# Designing a minibinder against Translin

An arginine stands out from a helix of our target, Translin from the Parcubacteria group, meeting two acidic and two hydrophobic side chains of a 64-residue minibinder. Arginine can do both because its charged tip sits on a hydrocarbon stem.

Target sequence: MKTMSESRFFRSLLSAAQAFSQSRSKSFAYSQGALQHSKRAIFSLHRDNVKEARREIREAERDLKKLRSMWKRESKLRYEGSIRAAMEEYLEALMYYTFVTKGTIEITTPFEPEYDETIGALADVTGELVRLSVAAATQGDKARVDTVHAVVEHVVEELLRCNLTGYLRQKFDDAKRNLHRVEDIRFSVRTQ

Starting binder: MSFFEEFKKAAKKSKEAKKLLKKLLRAYAELDFSSGSSDSREDREIKDEFLDAAVKLLILARRQ

Here is the predicted structure of the unmutated complex.
């Protein structure tokens, strides 16, 4: 007996919902991989293991390449929370790596990050730079502390020009606290 | 963890430094290096506790 289950409207709706759910489920392993490799890269940088950090960034990029091929076929997938979190953490790891190796947090990436993911990463990297400055100060590396101060100050100045609200305002407020922390660190090294 | 040895020295000289070192080590143990969540309110607060304790300990250690 053919019944209400024959509705083309509902069959089409359910088919679309199920297809997206499968795409989301398939993507999760790669977004978790990219997130975890990015976190390991940051951890490695704090331990002065630049070679391992590079390897972990490359593994995160492998996972992001898989995700990119998937969101190019299913564009709504790009805005899943797990993918946005992985992107943000990857950007932070790459910014921190670039600072450690080149003295700048300005980066280039083929993954076309969203504006808010990039601002979140910029704010978060200032916390990693505070931690680096503590280590630098205990080693008497005043030049490293001065460089961190200049970068964090520039980030805060540029973000101030944005009228940030909500989540991004919290990120900006975090970066302001980090600038204050670096200023305190810098003062302590100068008055020793 | 290159700065912990300097902080241990400071903790031997001061109750304040010893208290801050306990805070630092607790926050360090709670930092999430491998979990799936990275931006929870709790994670931000733990990072703040770590950084604040580290800066305060640095200042105390350098005054000695």
């Amino acid at each position: 007996m053919k019944t209400m289950s024959e509705s083309r409207f509902f069959r089409s709706l359910l088919s679309a919902a199920q297809a997206f759910s499968q795409s989301r489920s398939k993507s999760f392993a790669y977004s978790q991989g990219a997130l975890q490799h990015s976190k390991r890269a940051i951890f490695s940088l704090h331990r002065d293991n630049v070679k391992e950090a590079r390897r972990e960034i490359r593994e995160a990029e492998r996972d992001l390449k898989k995700l990119r091929s998937m969101w190019k076929r299913e564009s709504k997938l790009r805005y899943e929370g797990s993918i946005r979190a992985a992107m943000e953490e990857y950007l932070e790891a790459l910014m921190y790596y670039t600072f450690v190796t080149k003295g700048t947090i300005e980066i280039t990436t083929p993954f076309e990050p969203e504006y808010d993911e990039t601002i979140g990463a910029l704010a978060d990297v200032t916390g990693e730079l505070v931690r680096l400055s503590v280590a630098a100060a205990t080693q008497g590396d005043k030049a490293r502390v001065d460089t961190v101060h200049a970068v964090v100050e520039h980030v805060v100045e540029e973000l101030l020009r944005c009228n940030l609200t909500g989540y991004l305002r919290q990120k900006f407020d975090d970066a302001k606290r980090n600038l204050h922390r670096v200023e305190d660190i810098r003062f302590s090294v100068r008055t020793q | 963890m290159s700065f912990f040895e300097e902080f241990k020295k400071a903790a031997k000289k001061s109750k304040e430094a010893k208290k801050l070192l306990k805070k630092l080590l607790r926050a360090y143990a709670e930092l999430d290096f491998s979990s799936g969540s990275s931006d929870s309110r709790e994670d931000r607060e733990i990072k703040d506790e770590f950084l604040d304790a580290a800066v305060k300990l640095l200042i105390l250690a350098r005054r000695q």

That arginine is the target's R181. The binder's third helix lies across it and across nonpolar target residues including V130, V134, A137 and I185, while the first helix and a loop add further contacts.

Each round edits the best design so far, called the parent. All structures and binding outcomes here are computer predictions, based on a model's assessment of the interface, and none is measured.

## Round 1

Q: The binder's L58, in the third helix, rests against the target's A137 and I185. What happens with L to F at position 58?

A: The variant comes out behind in the prediction. F58 reaches the target's A137, T138 and V189 but leaves I185, and the binder's R62 loses its hydrogen bond to the A137 backbone. The ring may be too bulky to sit where leucine does.

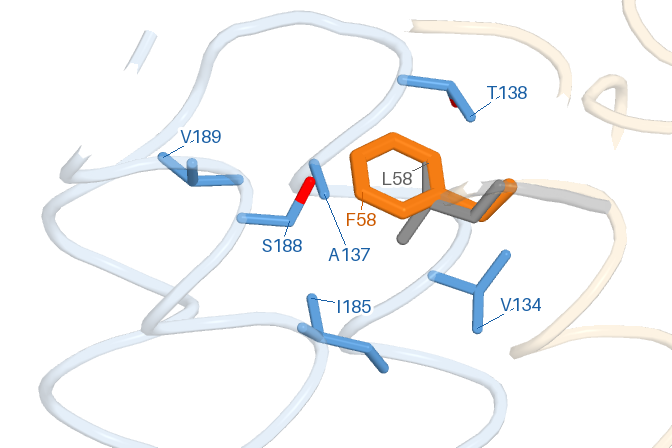
L to F at position 58, with the old side chain gray, the new one orange, and target residues including A137, I185 and V189 blue. These views use one predicted model apiece and draw its polar contacts as dashes; some don't hold up in repeat predictions, and the text doesn't count them.

## Round 2

Q: In the same helix, the binder's L51 lies against the target's V130 and R181. What does L to Y at position 51 do?

A: It puts the design far behind in the prediction. Y51 keeps both neighbours and adds the target's G127 and R131, but touching more need not mean fitting better. A large ring with a polar tip probably suits this space poorly.

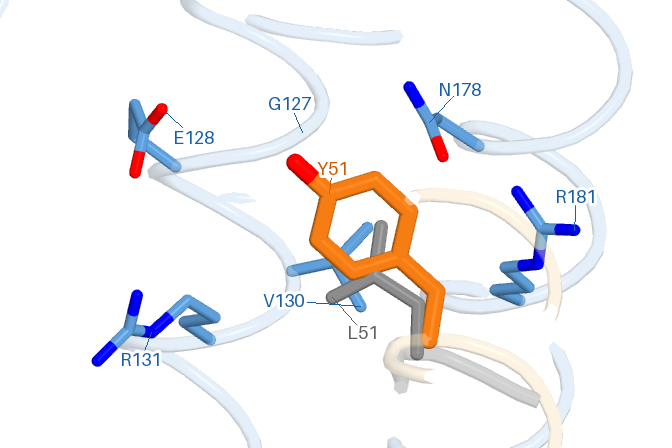
L to Y at position 51, among target residues G127, V130, R131 and R181.

## Round 3

Q: The binder's loop residue S38 has no lasting contact with the target. What should we expect from S to A at position 38?

A: Variant and parent come out level in the prediction, so the parent stays. Alanine finds no partner either, and the hydroxyl seems dispensable.

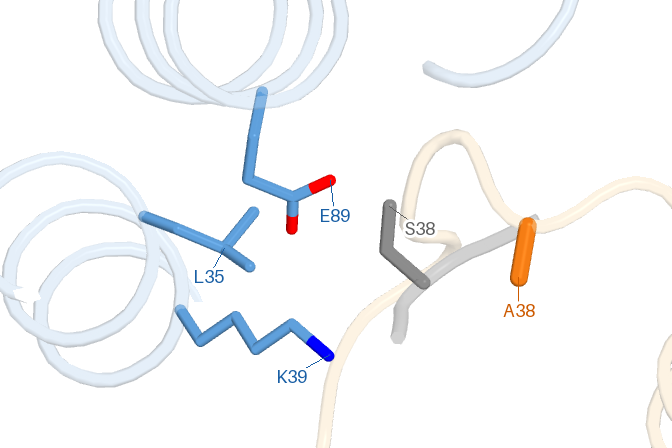
S to A at position 38, with target residues L35, K39 and E89.

## Round 4

Q: The binder's first-helix F7 touches the target's V134, and its third-helix D48 forms salt bridges with the target's R177 and R181. How does F to W at position 7 fare with D to Q at position 48?

A: The pair comes out far behind in the prediction. W7 has no stable hold on the target. Q48 touches the target's D174 and hydrogen-bonds to R181, but a neutral amide cannot form salt bridges. Either loss could be responsible.

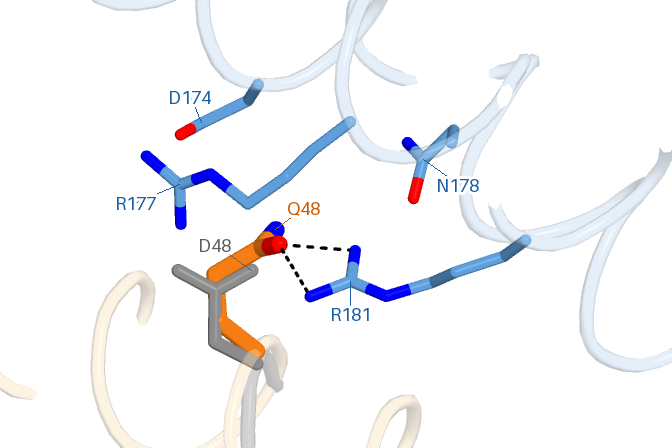
D to Q at position 48, with target residues D174, R177 and R181.

## Round 5

Q: The binder's V55 meets the target's R181 and I185, one helical turn from where L58 meets A137 and I185. What follows from V to I at position 55 plus L to W at position 58?

A: In the prediction, this variant falls far behind. It cannot be placed reliably on the target, so its contacts are unknown. Crowding is a reasonable guess, since both side chains grow.

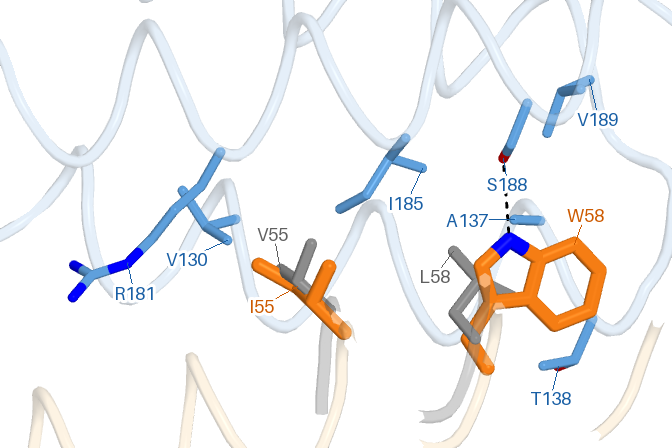
V to I at position 55 and L to W at position 58, with target residues A137, R181 and I185.

## Round 6

Q: Near the binder's N terminus, S2 only grazes the target's Q139. What about S to D at position 2?

A: The edit comes out ahead in the prediction and is carried into the new parent. D2 forms a salt bridge with the target's R131, the likely source of the gain. The binder's F3 also trades the target's T138 for R131, and its R44 gains a hydrogen bond to the target's Q170.

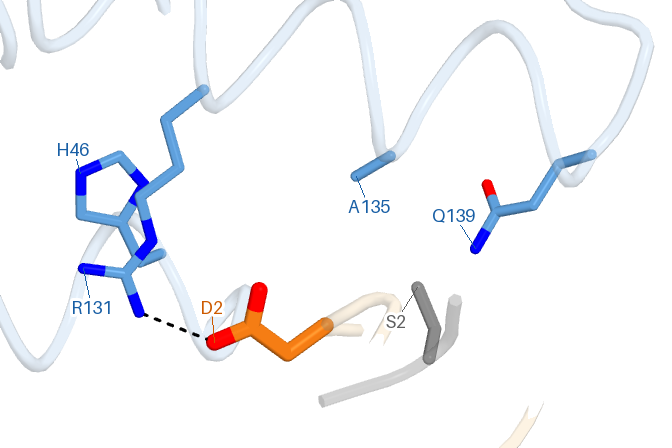
S to D at position 2, with target residues R131 and Q139.

## Round 7

Q: Late in the third helix, the binder's R62 hydrogen-bonds to the target's S188 and A137 backbone and touches V189 and Q192. Where does R to I at position 62 leave us?

A: We end up about even in the prediction, and R62 stays. Isoleucine cannot make those hydrogen bonds but lies against the target's S188 and Q192. Perhaps packing compensates, or the bonds contribute little.

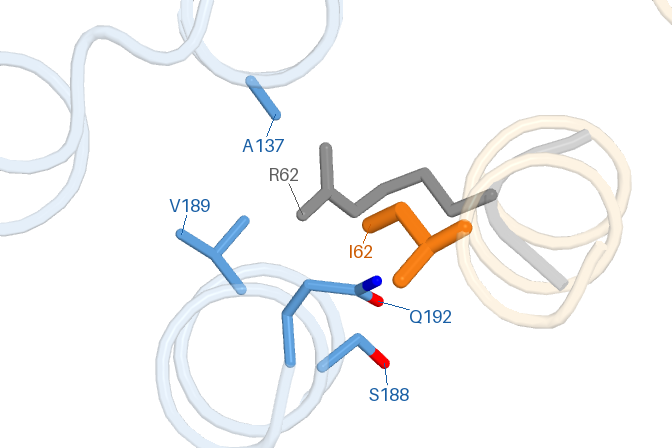
R to I at position 62, with target residues A137, S188, V189 and Q192.

## Round 8

Q: The binder's D48 pairs with the target's R177 and R181, while also lying near its negatively charged D174. What is the effect of D to W at position 48?

A: The prediction places it behind the parent. W48 leans on R177, but both salt bridges disappear, as does the bond from the binder's R62 to the target's S188. Attraction to the arginines apparently outweighs any repulsion from D174.

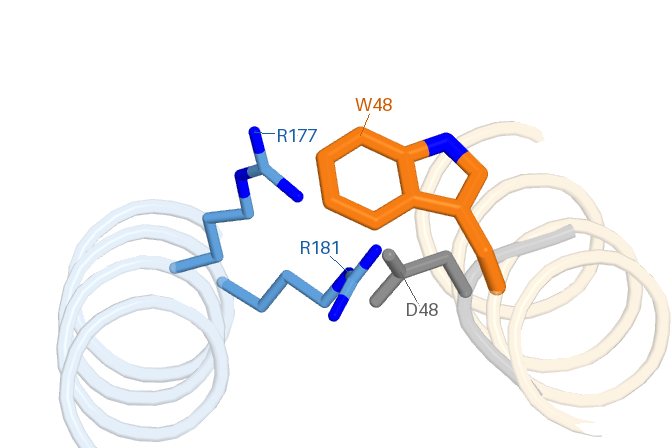
D to W at position 48, beside target residues R177 and R181.

## Round 9

Q: The backbone of the binder's M1 hydrogen-bonds to the target's own D48, and the binder's F4 brushes the target's R131. What comes of M to A at position 1 with F to W at position 4?

A: The prediction is essentially unchanged, and neither edit is kept. A1 retains the backbone bond, and W4, despite its larger ring, still only skims R131.

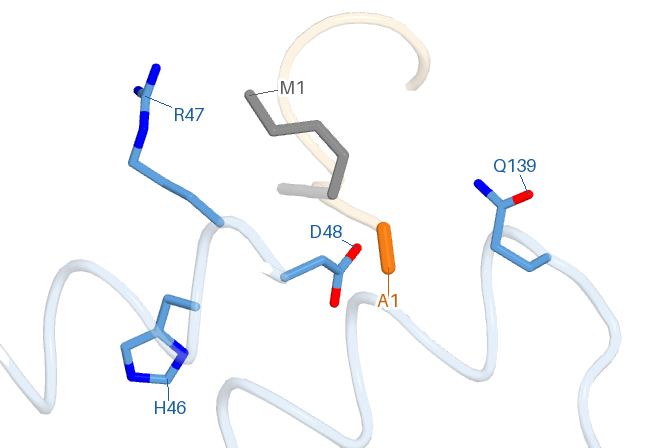
M to A at position 1, with target residues H46, R47 and D48.

## Round 10

Q: The parent's M1 still has that backbone bond to the target's D48. What if we remove the side chain altogether, with M to G at position 1?

A: The design comes out level in the prediction, leaving the parent in place. G1 makes the same bond, consistent with a contact that needs only main-chain atoms.

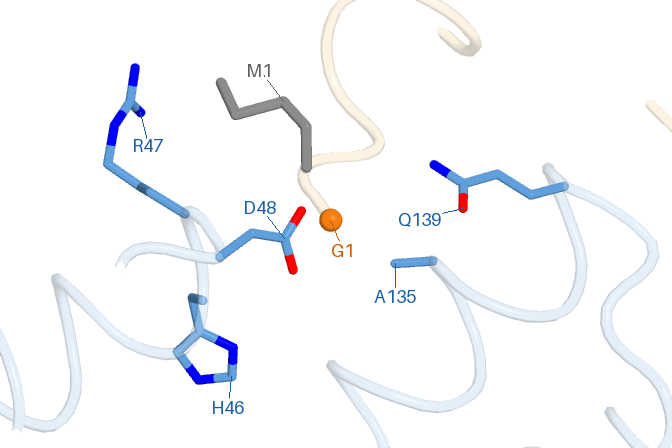
M to G at position 1, with target residues H46, D48 and Q139.

## Round 11

Q: In the third helix, the binder's F50 lies on the target's R131, and L51 on V130 and R181. How do F to I at position 50 and L to V at position 51 turn out?

A: Together they land far behind in the prediction. Both positions keep their partners, but the binder shifts, and its F3 and F7 lose the target's V134. Smaller, beta-branched side chains may seat the helix differently, though we cannot separate the two edits.

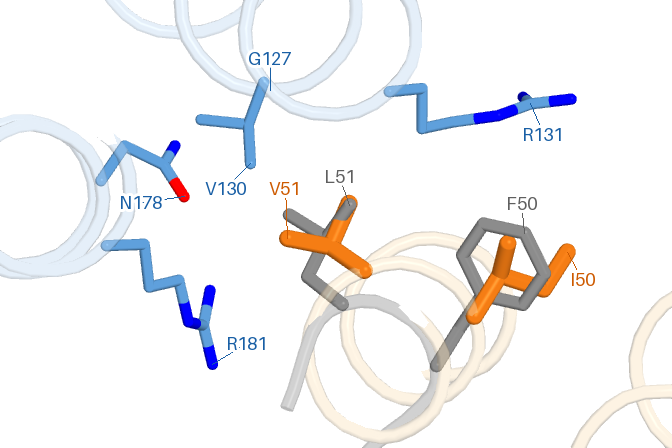
F to I at position 50 and L to V at position 51, with target residues V130, R131 and R181.

## Round 12

Q: The binder's loop residue S35 makes glancing contact with the target's K39. What does S to I at position 35 bring?

A: This one comes out behind in the prediction. I35 settles against the target's F43, a seemingly sensible hydrophobic pairing, so the contacts do not explain the result.

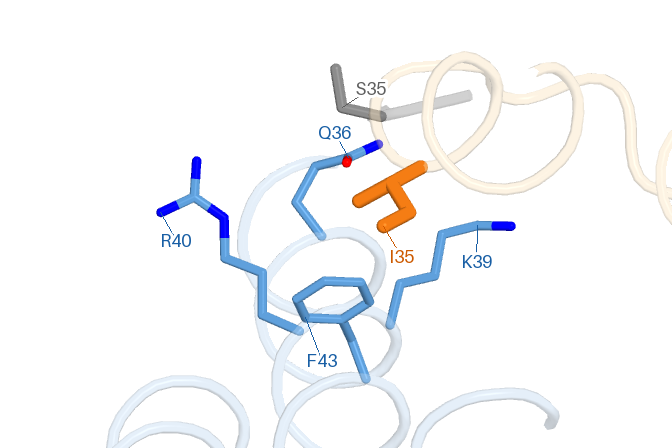
S to I at position 35, with the old binder laid onto the new pose near target residues K39 and F43.

## Round 13

Q: Between them, the binder's L51 and V55 cover the target's V130, R181 and I185. What happens with L to M at position 51 and V to Q at position 55?

A: The prediction leaves the variant far behind, with no dependable placement on the target. A flexible methionine and a polar glutamine may match this surface poorly, but their separate effects are unknown.

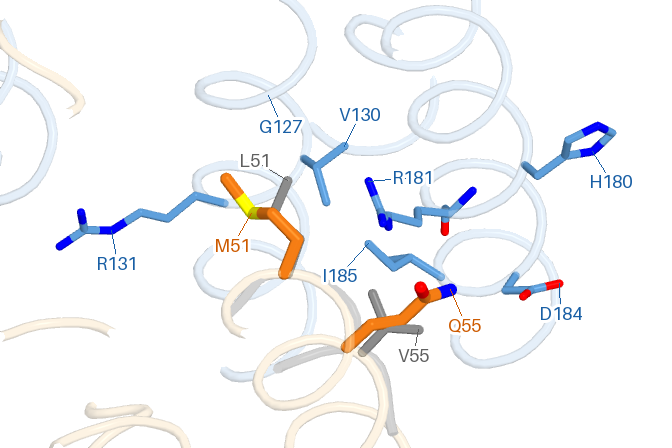
L to M at position 51 and V to Q at position 55, laid onto the parent's pose beside target residues V130, R181 and I185.

## Round 14

Q: The binder's A61, in the third helix, makes no consistent target contact. How does A to F at position 61 compare?

A: It ties with the parent in the prediction and is not adopted in this round. F61 reaches the target's T138, while the binder's R62 loses its hydrogen bond to the target's S188. Gain and loss may cancel, or both may be small.

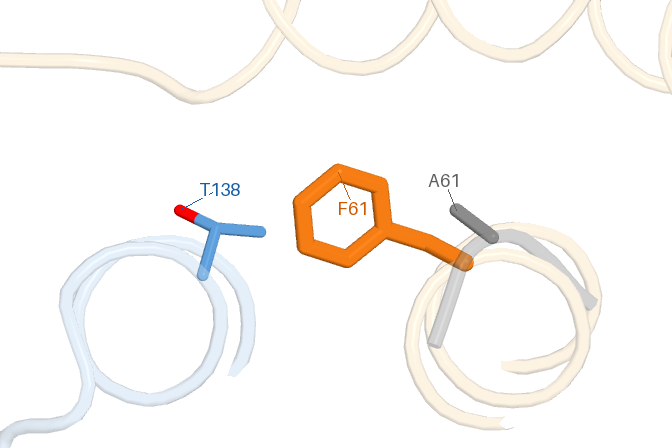
A to F at position 61, beside target residue T138.

## Round 15

Q: Near the C terminus, the binder's R63 just reaches the target's Q192. What would you expect of R to Q at position 63?

A: The two designs finish about level in the prediction, so R63 remains. Q63 has no regular partner, suggesting that this position contributes little to the interface.

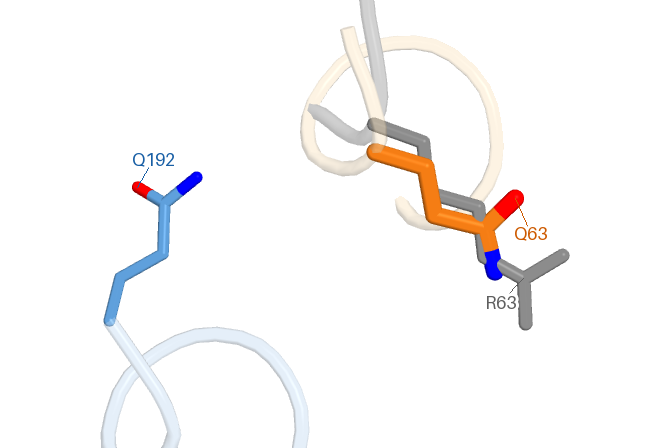
R to Q at position 63, near target residue Q192.

## Round 16

Q: Neither the binder's first-helix A10 nor its A61 keeps contact with the target. What results from A to L at position 10 together with A to F at position 61?

A: The pair comes out ahead in the prediction, and both edits join the parent. F61 again touches the target's T138, while L10 has no steady partner on the target. Since F61 alone changes little, L10 appears to matter, by itself or in combination. It may improve the binder's internal packing, but the interface contacts offer no explanation.

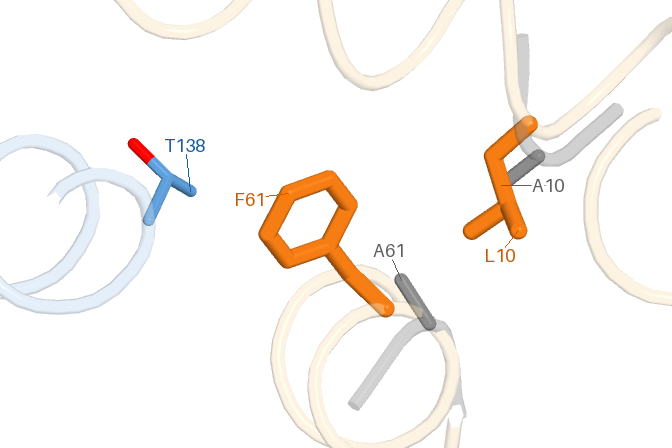
A to L at position 10 and A to F at position 61, with target residue T138.

## Round 17

Q: The binder's L58 now touches the target's V134, A137, T138 and I185. What does L to A at position 58 do?

A: It comes out about even in the prediction, and leucine stays. A58 keeps only V134, while the binder's M1 gains packing against the target's D48 and L132. Set beside rounds 1 and 5, this suggests that position 58 tolerates shrinking better than growing.

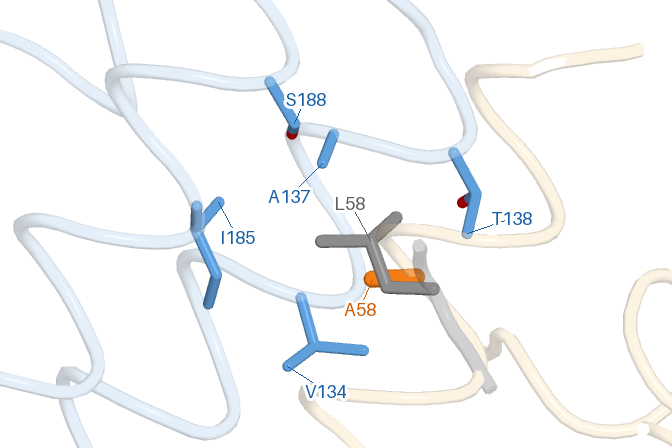
L to A at position 58, with target residues V134, A137, T138 and I185.

## Round 18

Q: The binder's loop residue D39 forms a salt bridge with the target's K171 and a hydrogen bond with Y167, near the acidic E88 and D124. The binder's A54 touches the target's V134. What about D to W at position 39 with A to F at position 54?

A: The result is far behind in the prediction. W39 swaps its old partners for a hydrogen bond to the target's E89. F54 contacts the target's R131 and V134, while the binder's F3 loses both and D2 loses its salt bridge. The ring at 54 may displace them, though the lost loop contacts could matter as much.

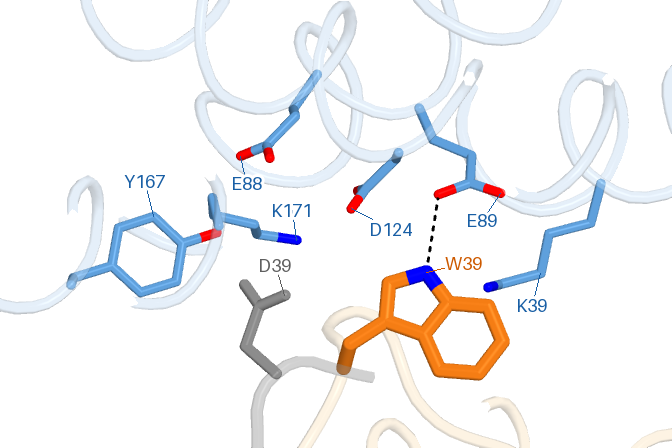
D to W at position 39, with target residues E89, Y167 and K171.

## The final design and what the target wants

The best design in the prediction is that of round 16, carrying S to D at position 2, A to L at position 10 and A to F at position 61. Its interface is modelled with confidence.

Final binder: MDFFEEFKKLAKKSKEAKKLLKKLLRAYAELDFSSGSSDSREDREIKDEFLDAAVKLLILFRRQ

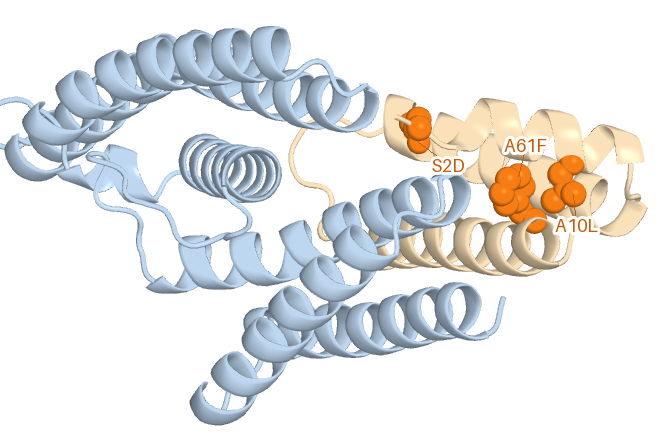
The whole final complex, with the target pale blue, the binder pale orange and the side chains that differ from the start as orange spheres.

The predictions favor a closely fitted hydrophobic centre. The binder's L51 and V55 cover the target's V130, R181 and I185, its F50 lies on R131, and its F3, F7, A54 and L58 gather around V134. Leucine is preferred to tyrosine at 51, and either leucine or alanine serves at 58. L10 and F61 are favored as a pair.

Around that centre, the predictions favor acidic side chains facing the target's basic ones: binder D2 with R131, D48 with R177 and R181, D52 with R181, and D39 with K171. Single edits support this at positions 2 and 48. Binder positions 1, 4, 38, 62 and 63 accept the replacements tried.

The edits to avoid for predicted binding are aromatic rings at 51 or 58, loss of the charge at 48, and isoleucine at 35. Changes at 7, 39, 50, 54 and 55 also call for caution, although that evidence comes only from paired edits. Overall, the predictions favor a binder that covers the nonpolar patch without crowding it and offers carboxylates to the surrounding arginines.